# Reading a minibinder interface on 5-hydroxyisourate hydrolase

The starting design is an 80-residue minibinder that lays a four-stranded sheet against 5-hydroxyisourate hydrolase from Ridgeia piscesae. Every structure and outcome here is computed by a structural model, so the effects are plausible but have not been checked by experiment.

Target sequence: MANADRLRLLKGHLQTQPTMASGSPLTTHVLDTAQGHPAQNLPITLFRQTAPAQWQQLSSGTTNADGRCPNIISRSEFVNGRYKLTFDTGAYFRQNNQAGFYPYVDVVFEISDPGVHYHVPLLLSPFGYSTYRGS

Starting binder: DNSFYEFLFRAKVDGDRYLVFVEIEGDRISPHVAPARRFGDEADLADGDVVLLYSDAPELGGFDLDALKAYARDAVRAAR

Modelled complex:
């Protein structure tokens, strides 16, 4: 099946939602893939690298009921550089009385065009995780 | 168009398990495929099965579920 046919099949049902283009330049979403729901109350910290092995904390928060942490950085703060998101997955598993393999997960990435939006989700289970750059 | 929907599937293709995360932003659709492990008492999947685990889209954003599942299955095959 050609991409155009698949897109045509899907396009007939498009809906409007608030997008990250009107808000934060960097977003995340934590999903608990073992239980099939968002991971709520998971602490997240955002850093920017200032020197080799040195990180400046820019913000912190916890995921809300939707598994999101809105307003983690403003457009004016979001510049070229190397960033790290630290997900306190250990705290999440402990609050759920689970044993998990990951005391925390660090996702390090480079920004060379801060004018576009970056979505960095975490697909999390007790013994595995996946991340990638989304839309 | 500012719509943004996420769909998380669990799939079994050629005997192997996968997670497929599908984003639909406006007119664009894209997949992320990762290997998966069985966790606990999850139901067994037959080969070729795709199961929706999670979506933030009310009423699936009006998208056809079977079409989304087929897309996810194709994404796994393309990623292998």
């Amino acid at each position: 099946m050609a991409n155009a046919d698949r897109l045509r099949l899907l396009k007939g049902h498009l809906q409007t939602q608030p997008t990250m283009a009107s808000g934060s330049p960097l977003t995340t979403h934590v999903l608990d893939t073992a239980q099939g729901h968002p991971a709520q109350n998971l602490p997240i910290t955002l850093f920017r690298q200032t020197a080799p092995a040195q990180w400046q904390q820019l913000s912190s928060g916890t995921t809300n009921a939707d598994g999101r942490c809105p307003n983690i950085i403003s457009r004016s703060e979001f510049v070229n550089g190397r960033y790290k998101l630290t997900f306190d997955t250990g705290a999440y598993f402990r609050q759920n009385n689970q044993a998990g393999f990951y005391p925390y997960v660090d996702v390090v990435f480079e920004i060379s065009d801060p004018g576009v939006h970056y979505h960095v989700p975490l697909l999390l289970s007790p013994f595995g995780y996946s991340t990638y750059r989304g839309s | 168009d500012n719509s943004f929907y996420e769909f998380l599937f669990r799939a079994k293709v050629d005997g192997d398990r996968y997670l497929v995360f599908v984003e639909i932003e406006g007119d664009r659709i894209s997949p992320h495929v990762a290997p998966a492990r069985r966790f606990g008492d999850e139901a067994d999947l037959a080969d070729g099965d795709v199961v929706l685990l999670y979506s933030d889209a009310p009423e699936l954003g009006g998208f056809d579920l079977d079409a989304l599942k087929a897309y996810a299955r194709d994404a796994v095959r393309a990623a292998r």

On binder strand 1, E6 hydrogen-bonds to the target's H29 and H119 and forms a salt bridge with its R68, as does the binder's loop residue D56. On strand 2, F21 rests against the target's L31, L123 and Y132, while E23 hydrogen-bonds to its Y132 and S135. Y54, on strand 4, covers the target's H29, L31 and P38.

Each round mutates the template, meaning the best binder so far, and is compared with it.

## The edges of the sheet

Round 1: What does F39V/L53E do?

Prediction: The variant is a poorer predicted binder, so the template stays. Loop residue F39 grazes the target's A34, and L53, on strand 4, brushes its T33 and G36. One mutation shrinks a hydrophobic side chain and the other adds a charge, but the model cannot place the variant reliably, and neither can be singled out.

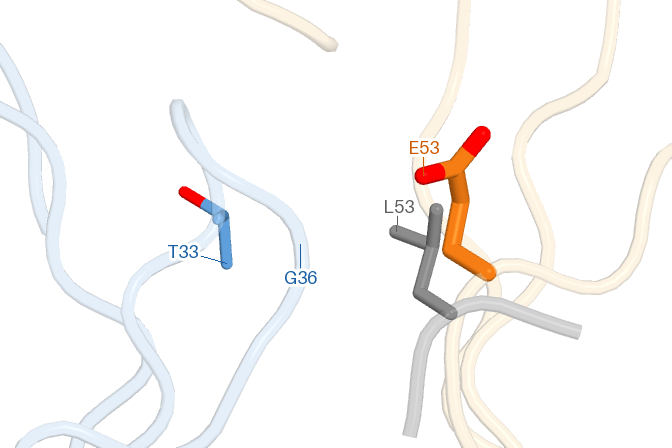
L53E beside the target's T33 and G36, with the old side chain in gray, the new one in orange and target residues in blue. Only one of the repeated predictions is pictured each time, with dashes for its possible hydrogen bonds; a bond that most other predictions lack is treated as absent in the text.

Round 2: How does E25M/G62S fare?

Prediction: This pair also gives a poorer predicted binder and is dropped. E25, on strand 2, only skims the target's S135, and loop residue G62 has no lasting contact. The variant's pose is uncertain, and such faint contacts do not explain the loss.

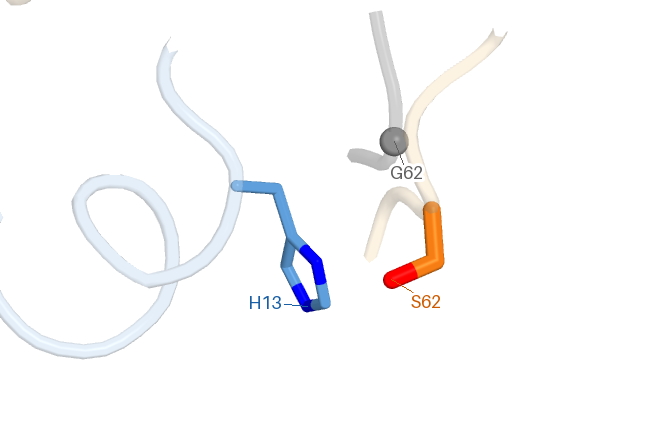
G62S near the target's H13, with the variant laid onto the template's pose.

Round 3: What about E23Q/S30Q, on strands 2 and 3?

Prediction: Predicted binding is poorer, and the template is unchanged. E23 hydrogen-bonds to the target's Y132 and S135, whereas S30 hardly reaches S135. Glutamine keeps glutamate's shape without its charge, which might weaken those bonds, but the pose is unresolved and S30Q could contribute.

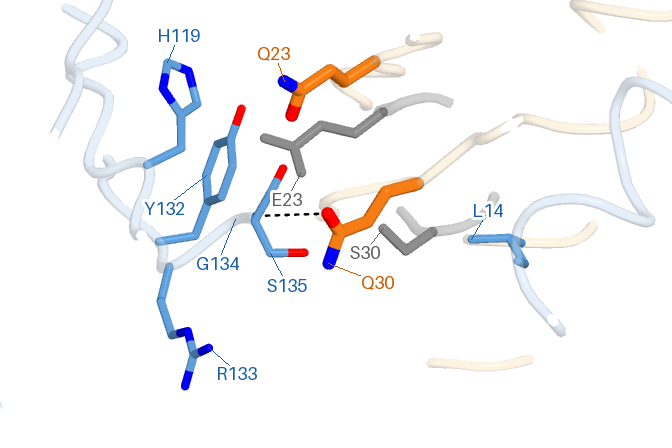
E23Q/S30Q among the target's L14, H119, Y132, R133, G134 and S135.

Round 4: What happens with E25Y alone?

Prediction: The result is a poorer predicted binder, and it is set aside. Tyrosine puts a large ring where glutamate just brushes the target's S135. No dependable pose emerges to show what the ring does.

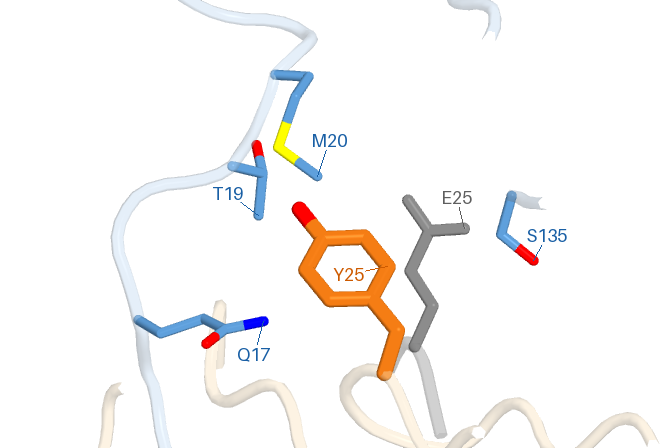
E25Y near the target's Q17, T19, M20 and S135, with the variant laid onto the template's pose.

## Around the target's H29 and R68

Round 5: How does E6D affect strand 1?

Prediction: It makes a poorer predicted binder, so E6 stays. Glutamate links the target's H29, H119 and R68. Aspartate has the same charge but is one carbon shorter, so it may be unable to span these partners, though the variant's placement is too uncertain to confirm that.

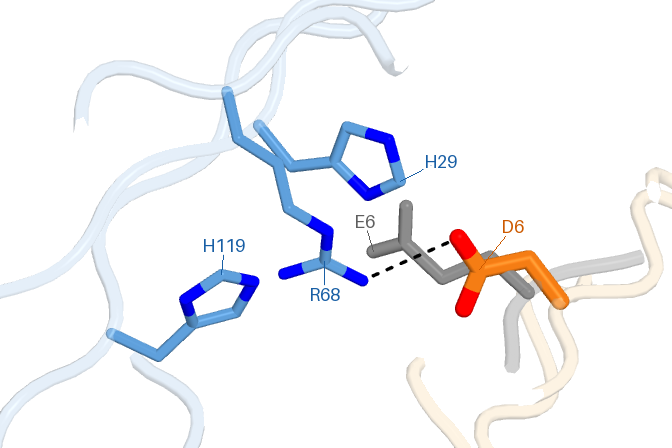
E6D with the target's H29, R68 and H119.

Round 6: What comes of R37M/Y54E/L60G?

Prediction: This is a far better predicted binder, and it becomes the template. The pose shifts. Where Y54 lay over the target's H29, L31 and P38, E54 hydrogen-bonds to H29 and forms a salt bridge with R68, despite sitting close to the target's negatively charged D66. In the binder's loops, R37 had no stable contact, but M37 leans on the target's A34 and makes a backbone-to-backbone hydrogen bond with T33. Position 60 has no steady partner before or after.

Elsewhere, the binder's F4 gains the target's H117 and E6 adds a backbone hydrogen bond with R68, while R10 loses its bond to the target's T33. Better charge pairing and a newly attached loop are plausible reasons for the gain, but the three mutations share the credit.

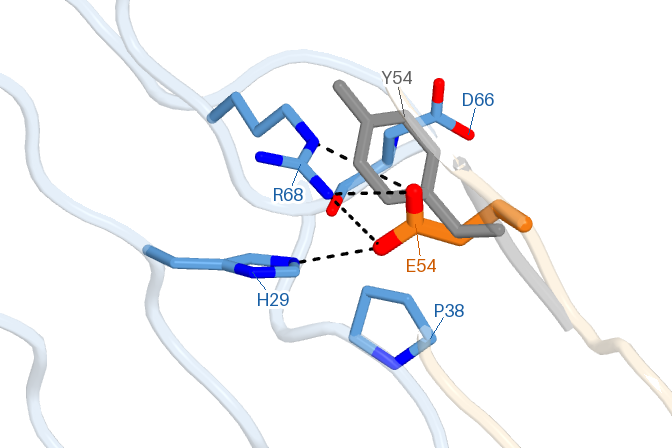
Y54E with the target's H29, P38, D66 and R68, the old binder laid onto the new pose.

## Strand 1 and the binder's loops

Round 7: What is the effect of F4Y/D64I?

Prediction: The variant is a far poorer predicted binder and is discarded. F4 nestles against the target's H117, H119 and S135, and loop residue D64 shares a backbone hydrogen bond with the target's L10. Tyrosine's hydroxyl might crowd the first site, or isoleucine might reshape the loop. Without a trustworthy pose, both remain guesses.

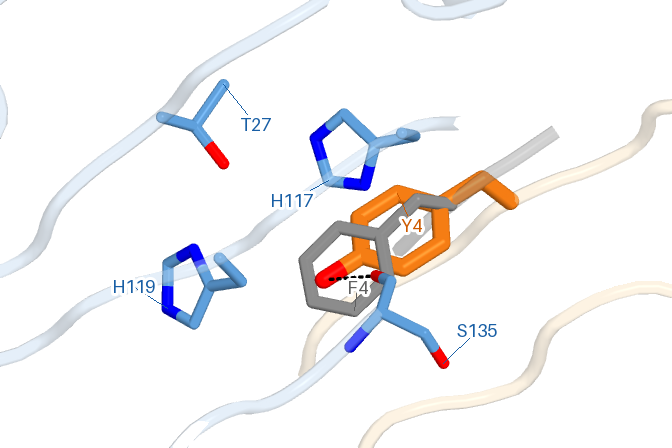
F4Y among the target's T27, H117, H119 and S135.

Round 8: And F4Y/G62P?

Prediction: Again the predicted binding is far poorer, and the template holds. G62 lightly touches the target's L10, K11 and L14, and proline would stiffen its loop. This variant has no clear pose either. Sharing F4Y with the previous round casts suspicion on the hydroxyl, but that mutation is never tested alone.

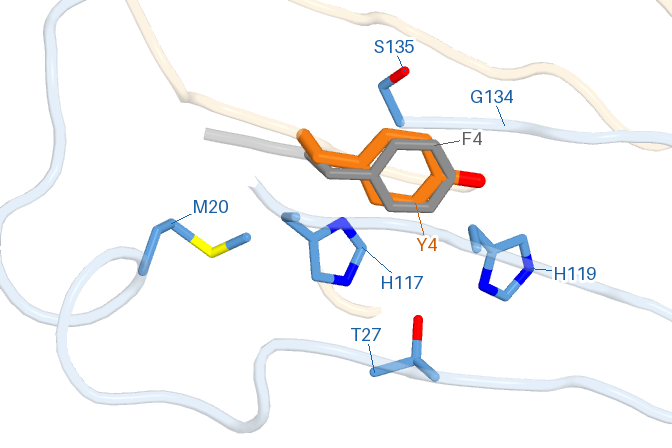
F4Y with the target's M20, T27, H117, H119, G134 and S135.

Round 9: What does D56S change?

Prediction: A far poorer predicted binder results, so D56 is kept. Aspartate lies against the target's R68 and forms a salt bridge with it. Neutral serine cannot supply that charge, which probably explains the loss, although the model finds no firm placement for the variant.

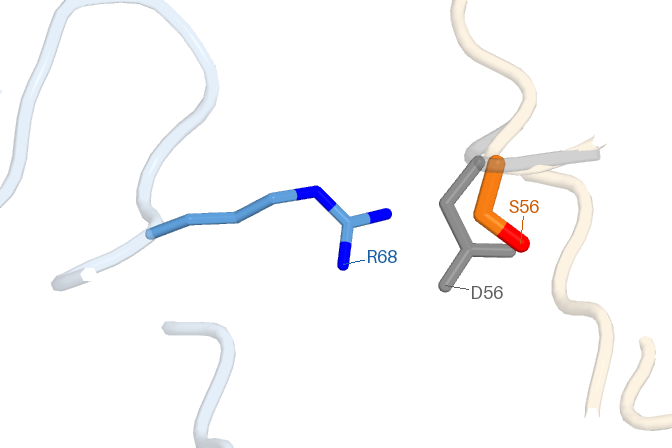
D56S beside the target's R68.

Round 10: How does F39I fare?

Prediction: It too is a far poorer predicted binder and goes no further. F39 only grazes the target's Q35 and G36, and the variant's pose is unsettled, so contacts do not account for the drop. The ring may help shape the binder's own loop, which would also fit the result with valine in round 1.

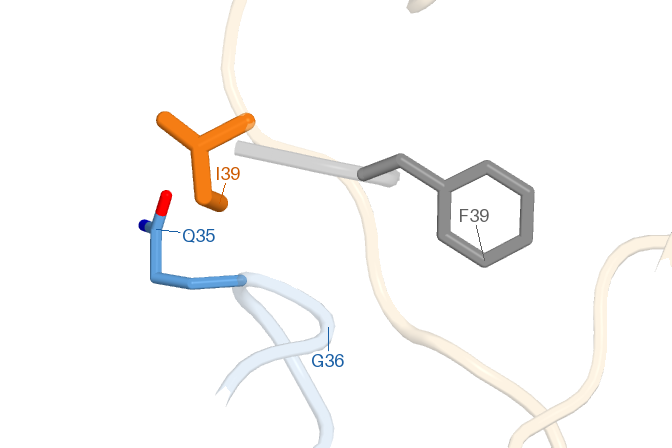
F39I near the target's Q35 and G36, with the variant laid onto the template's pose.

## Strand 2 and its neighbours

Round 11: What does E25Y do on the current template?

Prediction: Here it yields a better predicted binder and is carried forward. E25 now hydrogen-bonds to the target's H117 and touches S135. Y25 lies against both and hydrogen-bonds to the backbone of H117. The binder's N2 also gains a bond to the target's G115, while E23 loses its bond to the S135 backbone.

The same mutation lost in round 4. The shift in round 6 has presumably brought H117 within reach, giving the ring a surface to rest on.

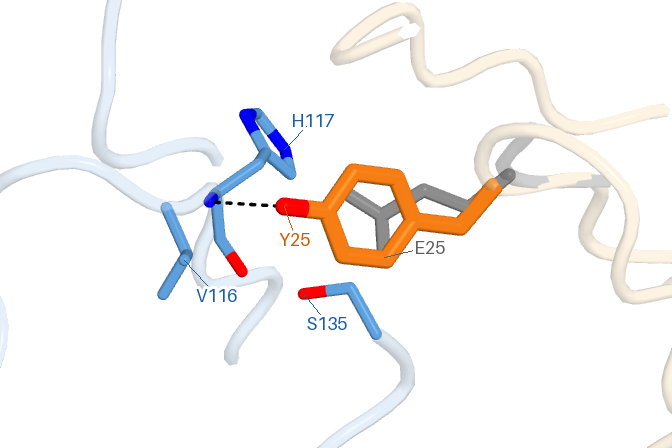
E25Y with the target's V116, H117 and S135.

Round 12: What follows from N2W/F21S?

Prediction: The pair makes a better predicted binder, which becomes the template. N2's hydrogen bond to the target's G115 disappears, and W2 finds no steady partner. F21 pressed against the target's H29, L31 and L123, whereas S21 merely brushes Y132.

Those losses do not explain a gain. Removing the ring may let the sheet settle, since the binder's E6 now lies against the target's H29 and R68. E23 also regains its bond to the S135 backbone, though it loses Y132. Neither mutation is isolated.

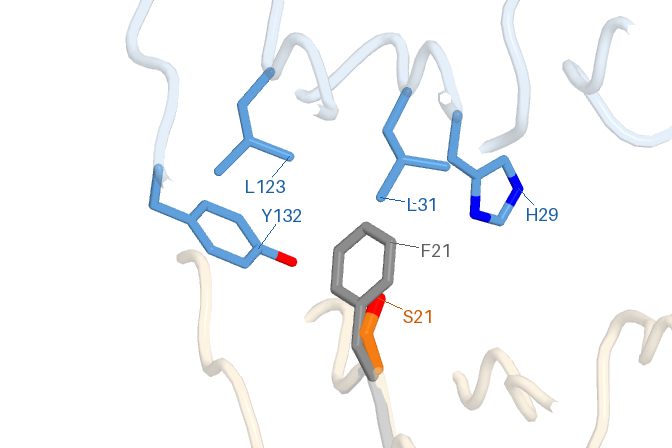
F21S with the target's H29, L31, L123 and Y132.

Round 13: What about L53V, on strand 4?

Prediction: Predicted binding is about the same, so L53 remains. Leucine skims the target's G36, H37 and P38, while valine sits more firmly against P38. The binder's D74 gains a salt bridge with the target's R6, but its R28 loses a hydrogen bond to the target's S135. These changes may offset one another.

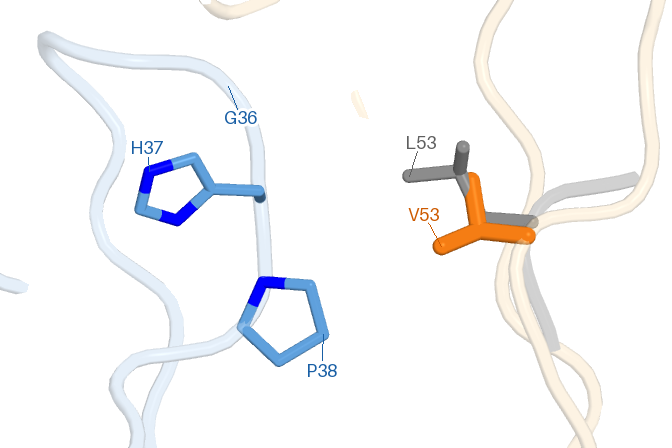
L53V beside the target's G36, H37 and P38.

## The rim of the interface

Round 14: What does D1G/R10T/I24L do?

Prediction: This variant is a far poorer predicted binder and is not kept. G1 loses D1's faint touch on the target's M20, and T10 lacks R10's hydrogen bond to the target's G36 backbone. On strand 2, I24 grazed the target's L10, whereas L24 meets its L14.

The pose shifts, costing the binder's R38 its backbone bond to G36 and L19 its contact with the target's L31. A looser grip around G36 is a plausible cause, but no single mutation can be blamed.

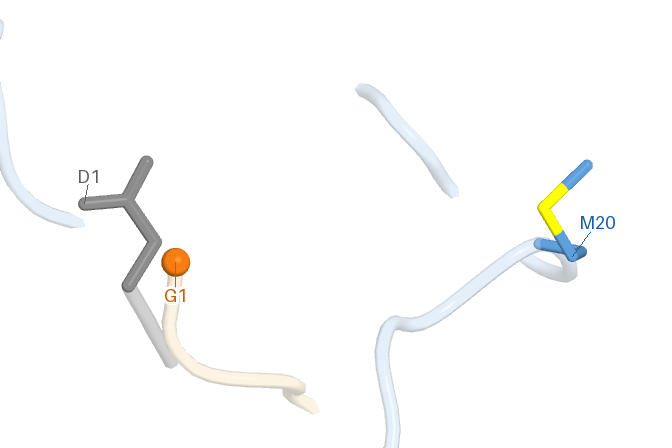
D1G near the target's M20.

Round 15: How does D64Y affect its loop?

Prediction: The variant is an essentially equal predicted binder, and the template stays. D64 hardly touches the target's L9, while Y64 spreads across the helical residues L9, L10 and H13. The pose shifts, and the binder's Y5 and I24 reach the target's L14, but E6 loses its backbone bond with R68. Gains on the helix may be cancelled by that loss.

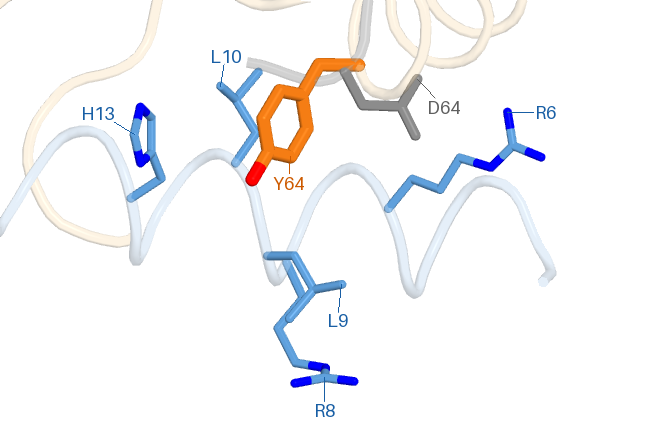
D64Y with the target's R6, R8, L9, L10 and H13.

Round 16: What comes of S21V/R28D/M37E?

Prediction: It is a poorer predicted binder and is set aside. V21 adds only a faint touch on the target's L31. On strand 3, D28 loses R28's hydrogen bond to the target's S135 backbone. E37 keeps M37's contacts and adds a backbone bond with the target's A34. The binder's W2 reaches the target's V116 and H117, but E6 loosens its hold on R68. The losses may outweigh the gains, though the mutations cannot be separated.

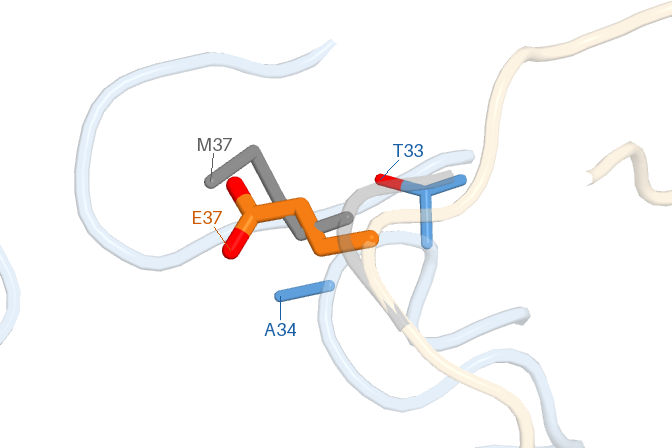
M37E beside the target's T33 and A34.

## What this target wants

The best design is the template from round 12, which carries N2W/F21S/E25Y/R37M/Y54E/L60G. It is a far better predicted binder than the start, with a confidently modelled interface.

Final binder: DWSFYEFLFRAKVDGDRYLVSVEIYGDRISPHVAPAMRFGDEADLADGDVVLLESDAPEGGGFDLDALKAYARDAVRAAR

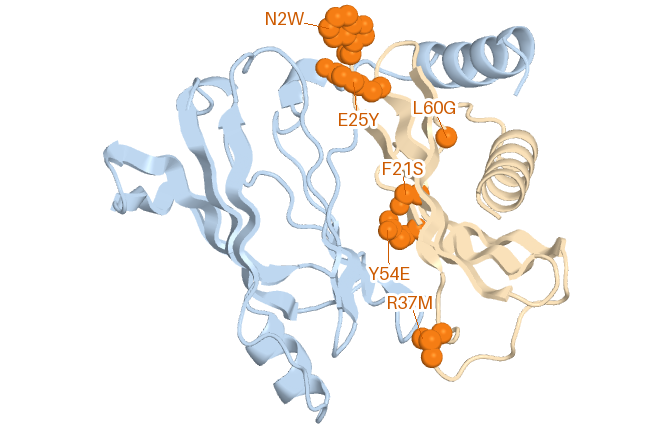
The final complex, with the target in pale blue, the binder in pale orange and side chains that differ from the start as orange spheres.

The predictions favor an acidic cluster around the target's R68, made of the binder's E6, E54 and D56, with both glutamates also bonding to the target's H29. Shortening E6 or replacing D56 with serine is disfavored.

They also favor aromatic rings at binder positions 4 and 25, against the target's H117 and S135. Phenylalanine is the safer choice at 4, and tyrosine helps at 25 only in the shifted pose. The binder's E23 and R28 supply hydrogen bonds to the S135 backbone.

Hydrophobic L8 and L19 cover the target's L31, while binder position 21 can be small. The binder's M37, R38 and G40 pair through their backbones with the target loop from T33 to Q35, and R10 reaches the adjoining G36. Keeping R10 looks prudent, as does keeping F39 despite its slight contact. Finally, the predictions discourage adding contacts for their own sake, since a larger footprint on the target's helix brings no net gain.